# Nanobody mutations against a Klebsiella OmpR/PhoB-type domain protein

The target is an OmpR/PhoB-type domain-containing protein from Klebsiella.

Target sequence, possibly a single domain: MLEEESVCHSEPTLYTIEGNIHFCPNENTLRNVIDGRTVTLLSTASECFKILIENQGRVISRDEMKELVWGKRGVIVSSNTFYQNMLNLRRGLKKVGAGKRLISTHYGKGVTIDNGLDITPIVTSVSNCSNL

Starting nanobody, numbered sequentially rather than by an antibody scheme: QVQLQESGGGLVQAGGSLRLSCAASGSTSGIKIMGWYRQAPGKEREFVAAITSSGTTFYRDSVKGRFTISRDNAKNTVYLQMNSLKPEDTAVYYCAAFLIIRRRFYEYWGQGTQVTVSS

The predicted pose of the binder on its target:
Amino acid sequence: MLEEESVCHSEPTLYTIEGNIHFCPNENTLRNVIDGRTVTLLSTASECFKILIENQGRVISRDEMKELVWGKRGVIVSSNTFYQNMLNLRRGLKKVGAGKRLISTHYGKGVTIDNGLDITPIVTSVSNCSNL
Amino acid sequence: QVQLQESGGGLVQAGGSLRLSCAASGSTSGIKIMGWYRQAPGKEREFVAAITSSGTTFYRDSVKGRFTISRDNAKNTVYLQMNSLKPEDTAVYYCAAFLIIRRRFYEYWGQGTQVTVSS
């Protein structure tokens, strides 16, 4: 107990989504803990998902997401690149059994992750999500 | 600490129905998922059905349309209504609960209840 409290200052090792989906940003993976299904996302799609989670309920515009994920590296990408990453993310979520409602498109405004979802960060002494 | 107590198992003819119950007691406020798993002799434990705290349900494909999971939050109890039972449904059925408390993940299991479906 006491040893595990000493690591509470680190960033989350993973996020749980509705209790059953474990998202590990460092490994770019989604895992359904109920039945063990696992998917690896594109690293940039994983970054998009992390940003949506950290801004749950806020609509993130296409241009804002492009800046946060690619622009910070000095890379300019097309809108098609953004949509391909959203497709990769939605396809991965579906494959592990998450519902389609998690990520909503607001045409002309951007994308958001549903504010009603139970998303809980997990901070553990184990850095590898597969060991959970 | 969470304790899980299953009930409702028994012997039933093929085509019949049973309703399993799992009552959770102890420190239940952190429960995110409750569900049912089953294990037939000589086989690995397999997922059957689960329900989240928000009410989202999941089913193994082979039981969809025959089994229904539900939860009574006031009683911290989940139910598995099993209809159109088949001999292949014969197994020990285990209740499981998955919890998050202070950013840590826990799982707890019941003792199991036998379901036997005669042909």

Every effect described here rests on modelling, so structures and outcomes alike are computed rather than measured.

## Round 1: K32R and I33H

K32R with I33H is worth a look, because it impairs predicted binding. In the starting CDR1, Lys32 forms a salt bridge with target Asp118, and Ile33 rests against target Gly19, Asn20 and Ile34. The variant cannot be placed reliably. Arginine keeps the charge, making the more polar histidine a plausible culprit, but the pair does not separate their effects.

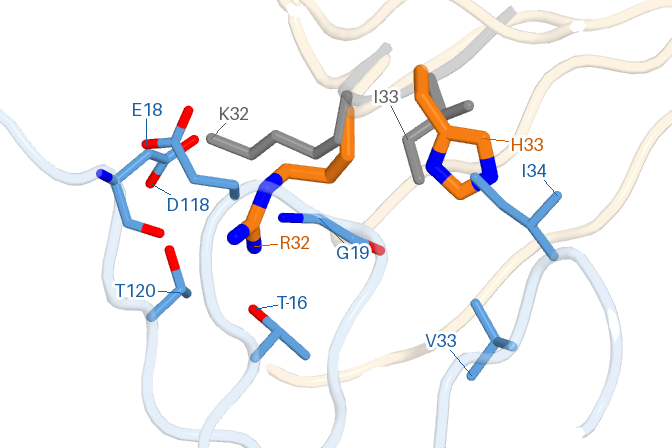
K32R and I33H, overlaid on the earlier pose near target Gly19, Ile34 and Asp118, with old side chains gray, new ones orange and target residues blue. Each close-up shows one of several predicted models, with close polar atoms joined by dashes; the text goes by what most predictions agree on, which may be fewer bonds.

## Round 2: I100T and F105N

The pair I100T and F105N is predicted to underperform the incumbent, still the starting design. In CDR3, Ile100 lies against target Thr16, Thr120 and Ile122, and Phe105 against target His22. Both replacements are smaller and more polar, and no dependable pose emerges, possibly because too much nonpolar surface is lost.

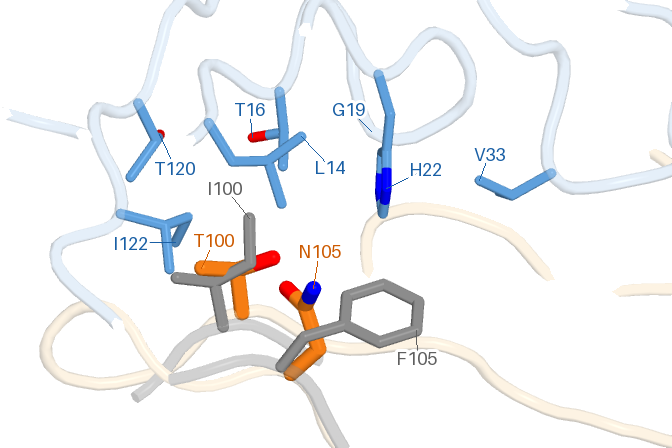
I100T and F105N beside target Thr16, His22, Thr120 and Ile122.

## Round 3: I33V and I100W

As long as I33V and I100W are included, the binder is expected to trail the incumbent. Valine shortens the side chain facing target Gly19, Asn20 and Ile34, while tryptophan may crowd target Thr16, Thr120 and Ile122. The variant's placement is uncertain, so either could be responsible. The starting design stays.

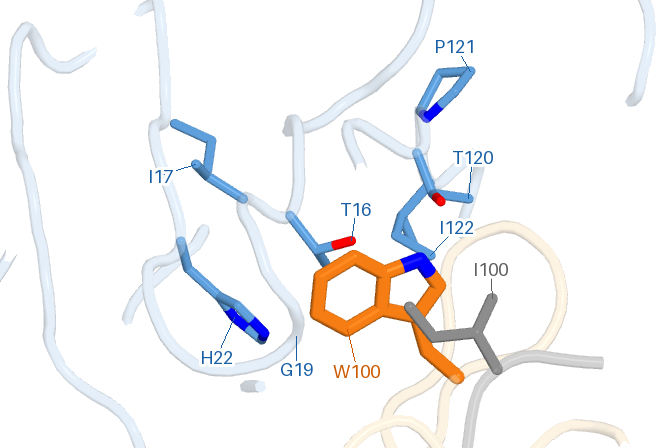
I100W, overlaid on the earlier pose near target Thr16, Thr120 and Ile122.

## Round 4: S54Y and I100E

With S54Y and I100E, the binder is predicted to grip the target better. In CDR2, Ser54's hydrogen bond to target Glu18 gives way to a faint tyrosine contact with target Asp118. Glu100 keeps isoleucine's packing against target Thr16 and trades the rest for hydrogen bonds to target Thr16 and Thr120. Threonine hydroxyls suit a carboxylate, which may explain the gain, though neither mutation is tested alone. Both carry forward.

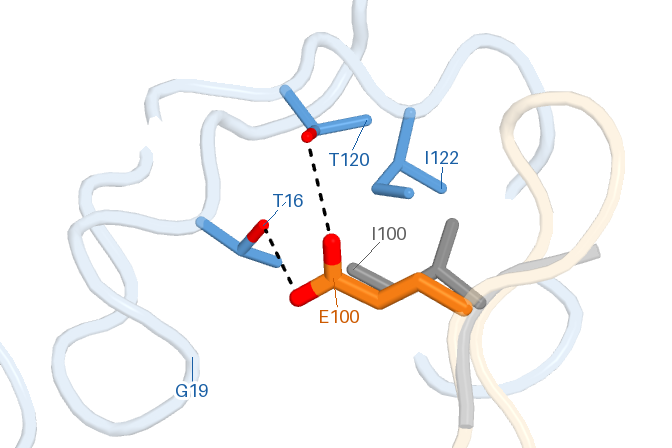
I100E beside target Thr16, Thr120 and Ile122.

## Round 5: I33S

I33S deserves attention, because it severely impairs predicted binding. Ile33 sits against target Gly19, Asn20 and Ile34, whereas the serine variant has no convincing pose. Together with the histidine and valine variants, this suggests that the site needs a sizeable aliphatic side chain.

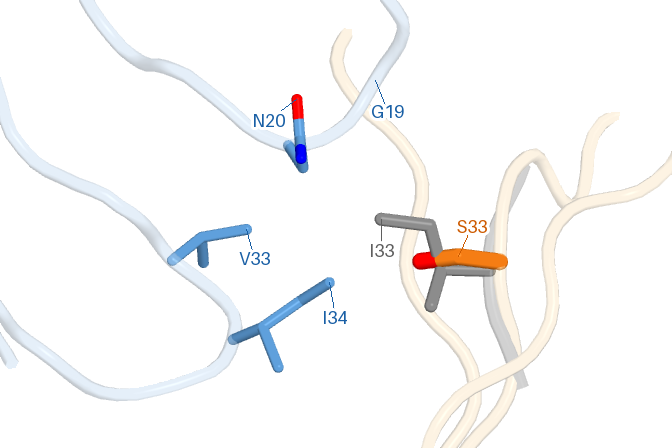
I33S, overlaid on the earlier pose near target Gly19, Asn20 and Ile34.

## Round 6: Y54E and R103L

Set against the incumbent, Y54E with R103L falls far behind in the predictions. Beforehand, Tyr54 grazes target Asp118 and CDR3's Arg103 leans on target Pro121; afterward, the binding geometry is unresolved. Glutamate could be repelled by target Glu18 and Asp118, and leucine lacks arginine's reach and charge.

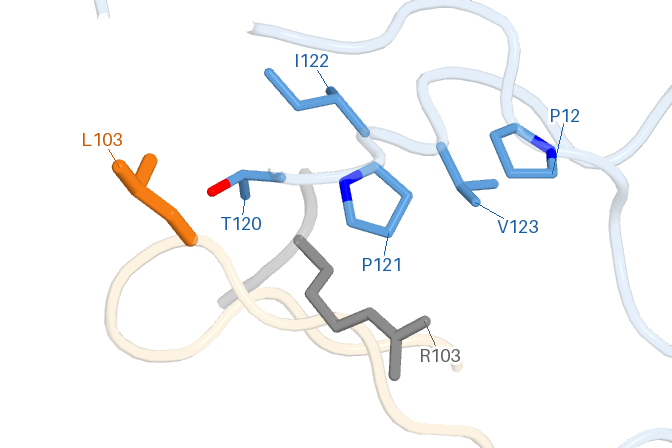
R103L beside target Pro121, Ile122 and Val123.

## Round 7: F105I

Carrying F105I, the binder is expected to underperform the incumbent by a wide margin. The Phe105 ring meets target His22, and with isoleucine the complex cannot be modelled with confidence. Hydrophobicity alone seems insufficient here, and branching next to the backbone may fit poorly.

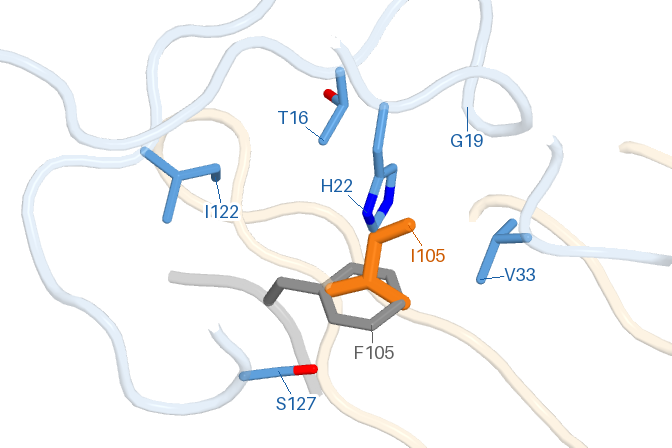
F105I, overlaid on the earlier pose near target Thr16, His22 and Ile122.

## Round 8: E100Y and R103D

With E100Y and R103D, the modelled grip is far worse. The pair removes the carboxylate that bonds to target Thr16 and Thr120, and puts a short acid where arginine meets target Pro121. No reliable pose shows which matters more. The incumbent keeps only S54Y and I100E.

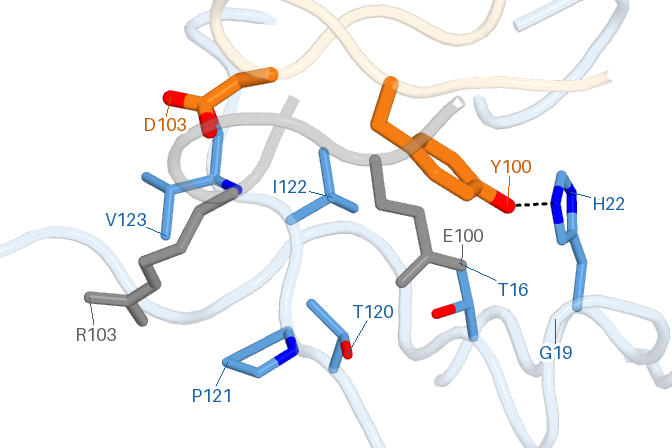
E100Y and R103D beside target Thr16, Thr120, Pro121 and Val123.

## Round 9: T57I and F105L

T57I with F105L merits a look, because it greatly improves predicted binding. CDR2 position 57 makes no consistent target contact before or after. Position 105 switches from target His22 to Ile122, a natural aliphatic partner for leucine. Elsewhere, binder Lys32, Tyr54 and Phe58 gain packing against target Gly19, Glu18 and Asn20, respectively. Leucine's shape may let the whole interface settle, although Ile57 could contribute indirectly. Both mutations join the incumbent.

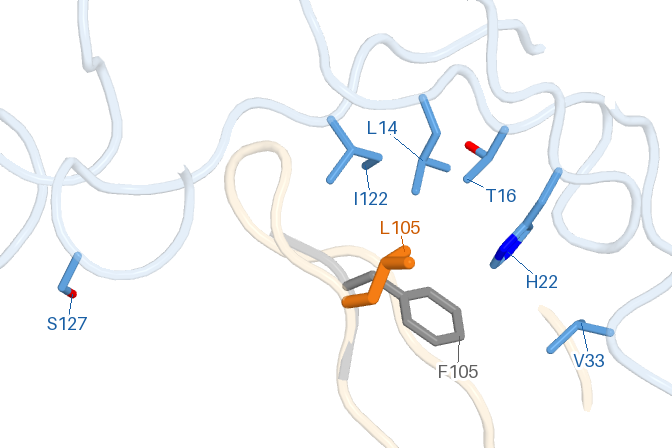
F105L beside target Thr16, His22 and Ile122.

## Round 10: L105N

In predicted binding, L105N stands far below the incumbent. Leu105 nestles against target Ile122, whereas asparagine only brushes that residue and target Leu14, Thr16 and His22. Binder Phe98 and Arg103 also lose their packing against target Val33 and Val123, respectively, suggesting that leucine helps seat the rest of CDR3.

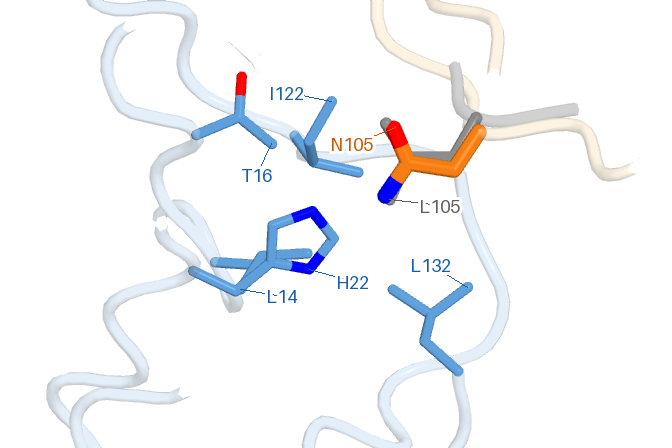
L105N beside target Leu14, Thr16, His22 and Ile122.

## Round 11: F58R

As long as F58R is present, the binder is predicted to fall well short of the incumbent. CDR2's Phe58 covers target Asn20 and Ile34, and the arginine variant finds no trustworthy placement. A flexible, charged side chain is probably a poor substitute for a ring beside that isoleucine.

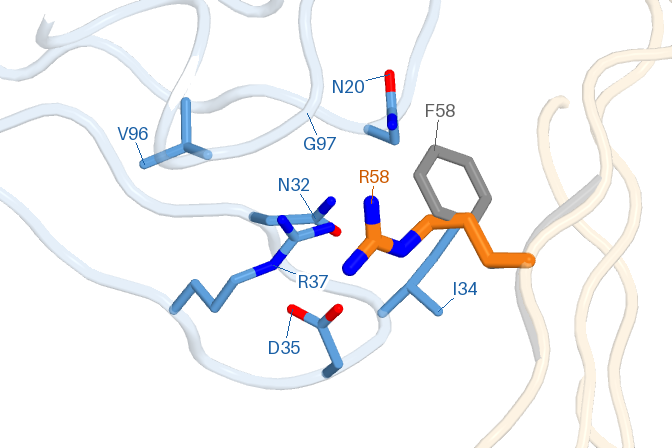
F58R, overlaid on the earlier pose near target Asn20, Ile34 and Arg37.

## Round 12: T56R

With T56R, the binder is predicted to hold the target more tightly. Thr56 in CDR2 has no lasting target contact, while arginine donates a hydrogen bond to the backbone of target Gly97. Its length apparently brings this target loop within reach. T56R carries forward.

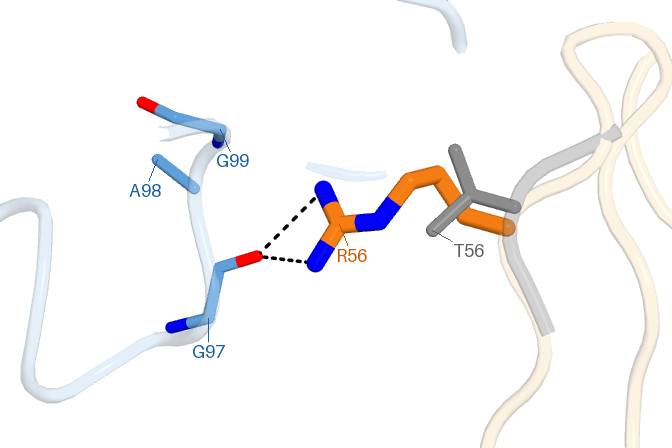
T56R beside target Gly97, Ala98 and Gly99.

## Round 13: F58Y and R104T

F58Y with R104T is worth examining, because it weakens predicted binding. Tyr58 retains the ring's contacts with target Asn20 and Ile34, reaches target Gly97, and adds hydrogen bonds to Asn20 and the Gly97 backbone. In CDR3, Arg104 skims target Ile122 and Val123, while threonine skims only Ile122. Binder Phe98 also loses its packing against target Val33. These mixed changes do not clearly explain the decline, and neither mutation is kept.

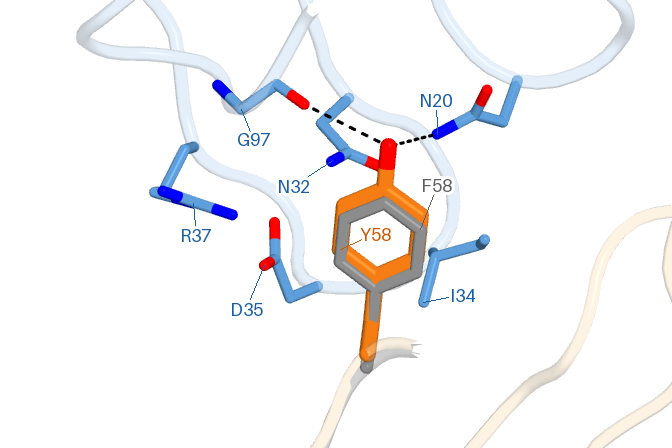
F58Y beside target Asn20, Ile34 and Gly97.

## Round 14: Y54A and R104L

The combination of Y54A and R104L ranks far below the incumbent in computed binding. By now, Tyr54 lies against target Glu18 and Asp118 and hydrogen-bonds to the latter; alanine scarcely reaches Glu18. Position 104 touches the target only lightly either way, so the missing tyrosine is the likelier cause. Binder Glu100 no longer sits close to the like charge of target Asp118, but any relief is evidently too small.

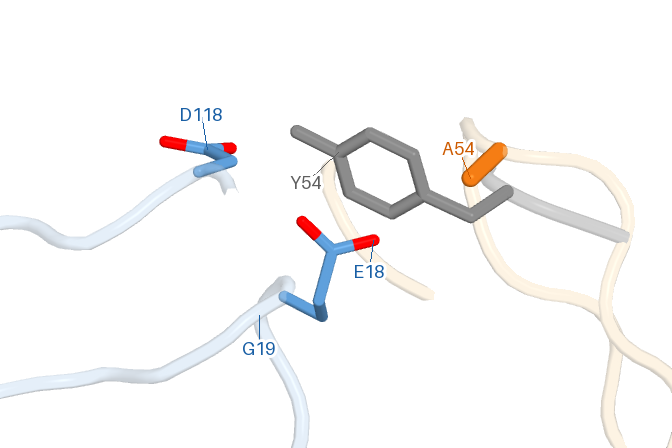
Y54A beside target Glu18, Gly19 and Asp118.

## Round 15: Y54K and F58L

When Y54K and F58L are included, the binder is expected to lag far behind the incumbent. Lys54 forms a salt bridge with target Glu18 but gives up tyrosine's contacts with target Asp118. Leu58 keeps target Ile34 and loses Asn20. Binder Lys32 and Thr52 also lose packing against target Gly19 and Asn20, respectively. Removing both rings seems to outweigh the salt bridge and the renewed separation of binder Glu100 from target Asp118.

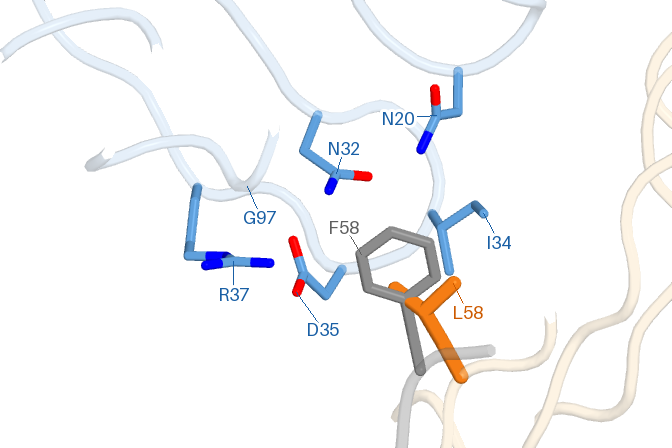
F58L beside target Asn20, Ile34 and Gly97.

## Round 16: R103W and L105T

With R103W and L105T, the predicted grip is much weaker. Arg103 runs along target Pro121 and Val123, hydrogen-bonding to the Pro121 backbone and pairing its own backbone with that of Val123. Tryptophan makes only glancing contacts along this stretch. Thr105 retains leucine's contact with target Ile122 but not Thr16, and binder Phe98 loses its packing against target Val33. Together, the mutations appear to loosen CDR3, and both are dropped.

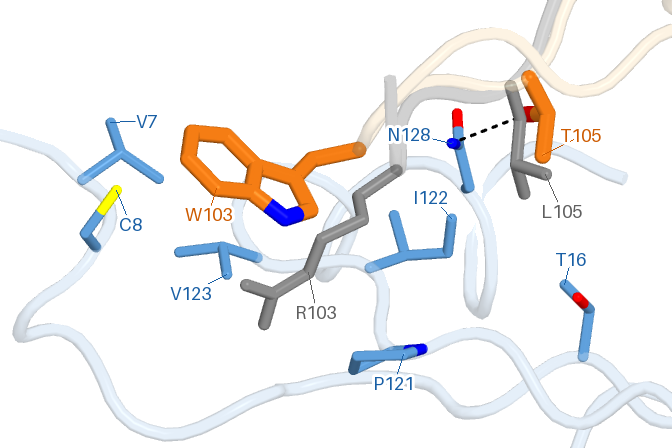
R103W and L105T beside target Thr16, Pro121, Ile122 and Val123.

## The design with S54Y, T56R, T57I, I100E and F105L

The best of the series is the incumbent from round 12. It is predicted to bind far better than the start, with a confidently modelled interface.

Final sequence: QVQLQESGGGLVQAGGSLRLSCAASGSTSGIKIMGWYRQAPGKEREFVAAITSYGRIFYRDSVKGRFTISRDNAKNTVYLQMNSLKPEDTAVYYCAAFLEIRRRLYEYWGQGTQVTVSS

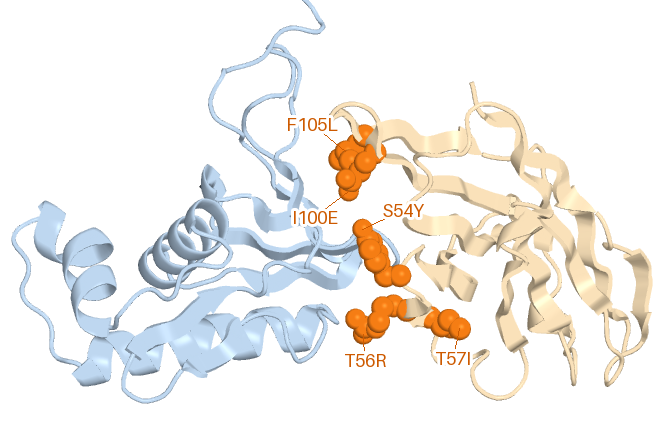
The whole final complex, with the target pale blue, the binder pale orange and side chains that differ from the start as orange spheres.

## What this target wants from a binder

The predictions favor nonpolar cover for target Ile34, supplied by binder Ile33, Phe47, Ala50 and Phe58, with framework Tyr37 bonding to its backbone. Position 33 appears to need aliphatic bulk, and position 58 a plain aromatic ring.

Around that patch, they favor Lys32 and Tyr54 facing the acidic target surface at Asp118 and Glu18, a long donor such as Arg56 reaching target Gly97, and an acceptor such as Glu100 for target Thr16 and Thr120. Arg103 and Leu105 hold CDR3 along the target from Pro121 to Val123. Support for the choices at 32, 54, 100 and 103 comes only from paired mutations, and the role of Ile57 remains open.

The predictions disfavor small or polar residues at 33 and 105, isoleucine at 105 and arginine at 58. Pairs that put large rings at 100, or remove Tyr54 or Arg103, also fare poorly. Extra hydrogen bonds or salt bridges do not rescue the variants that lose packing elsewhere.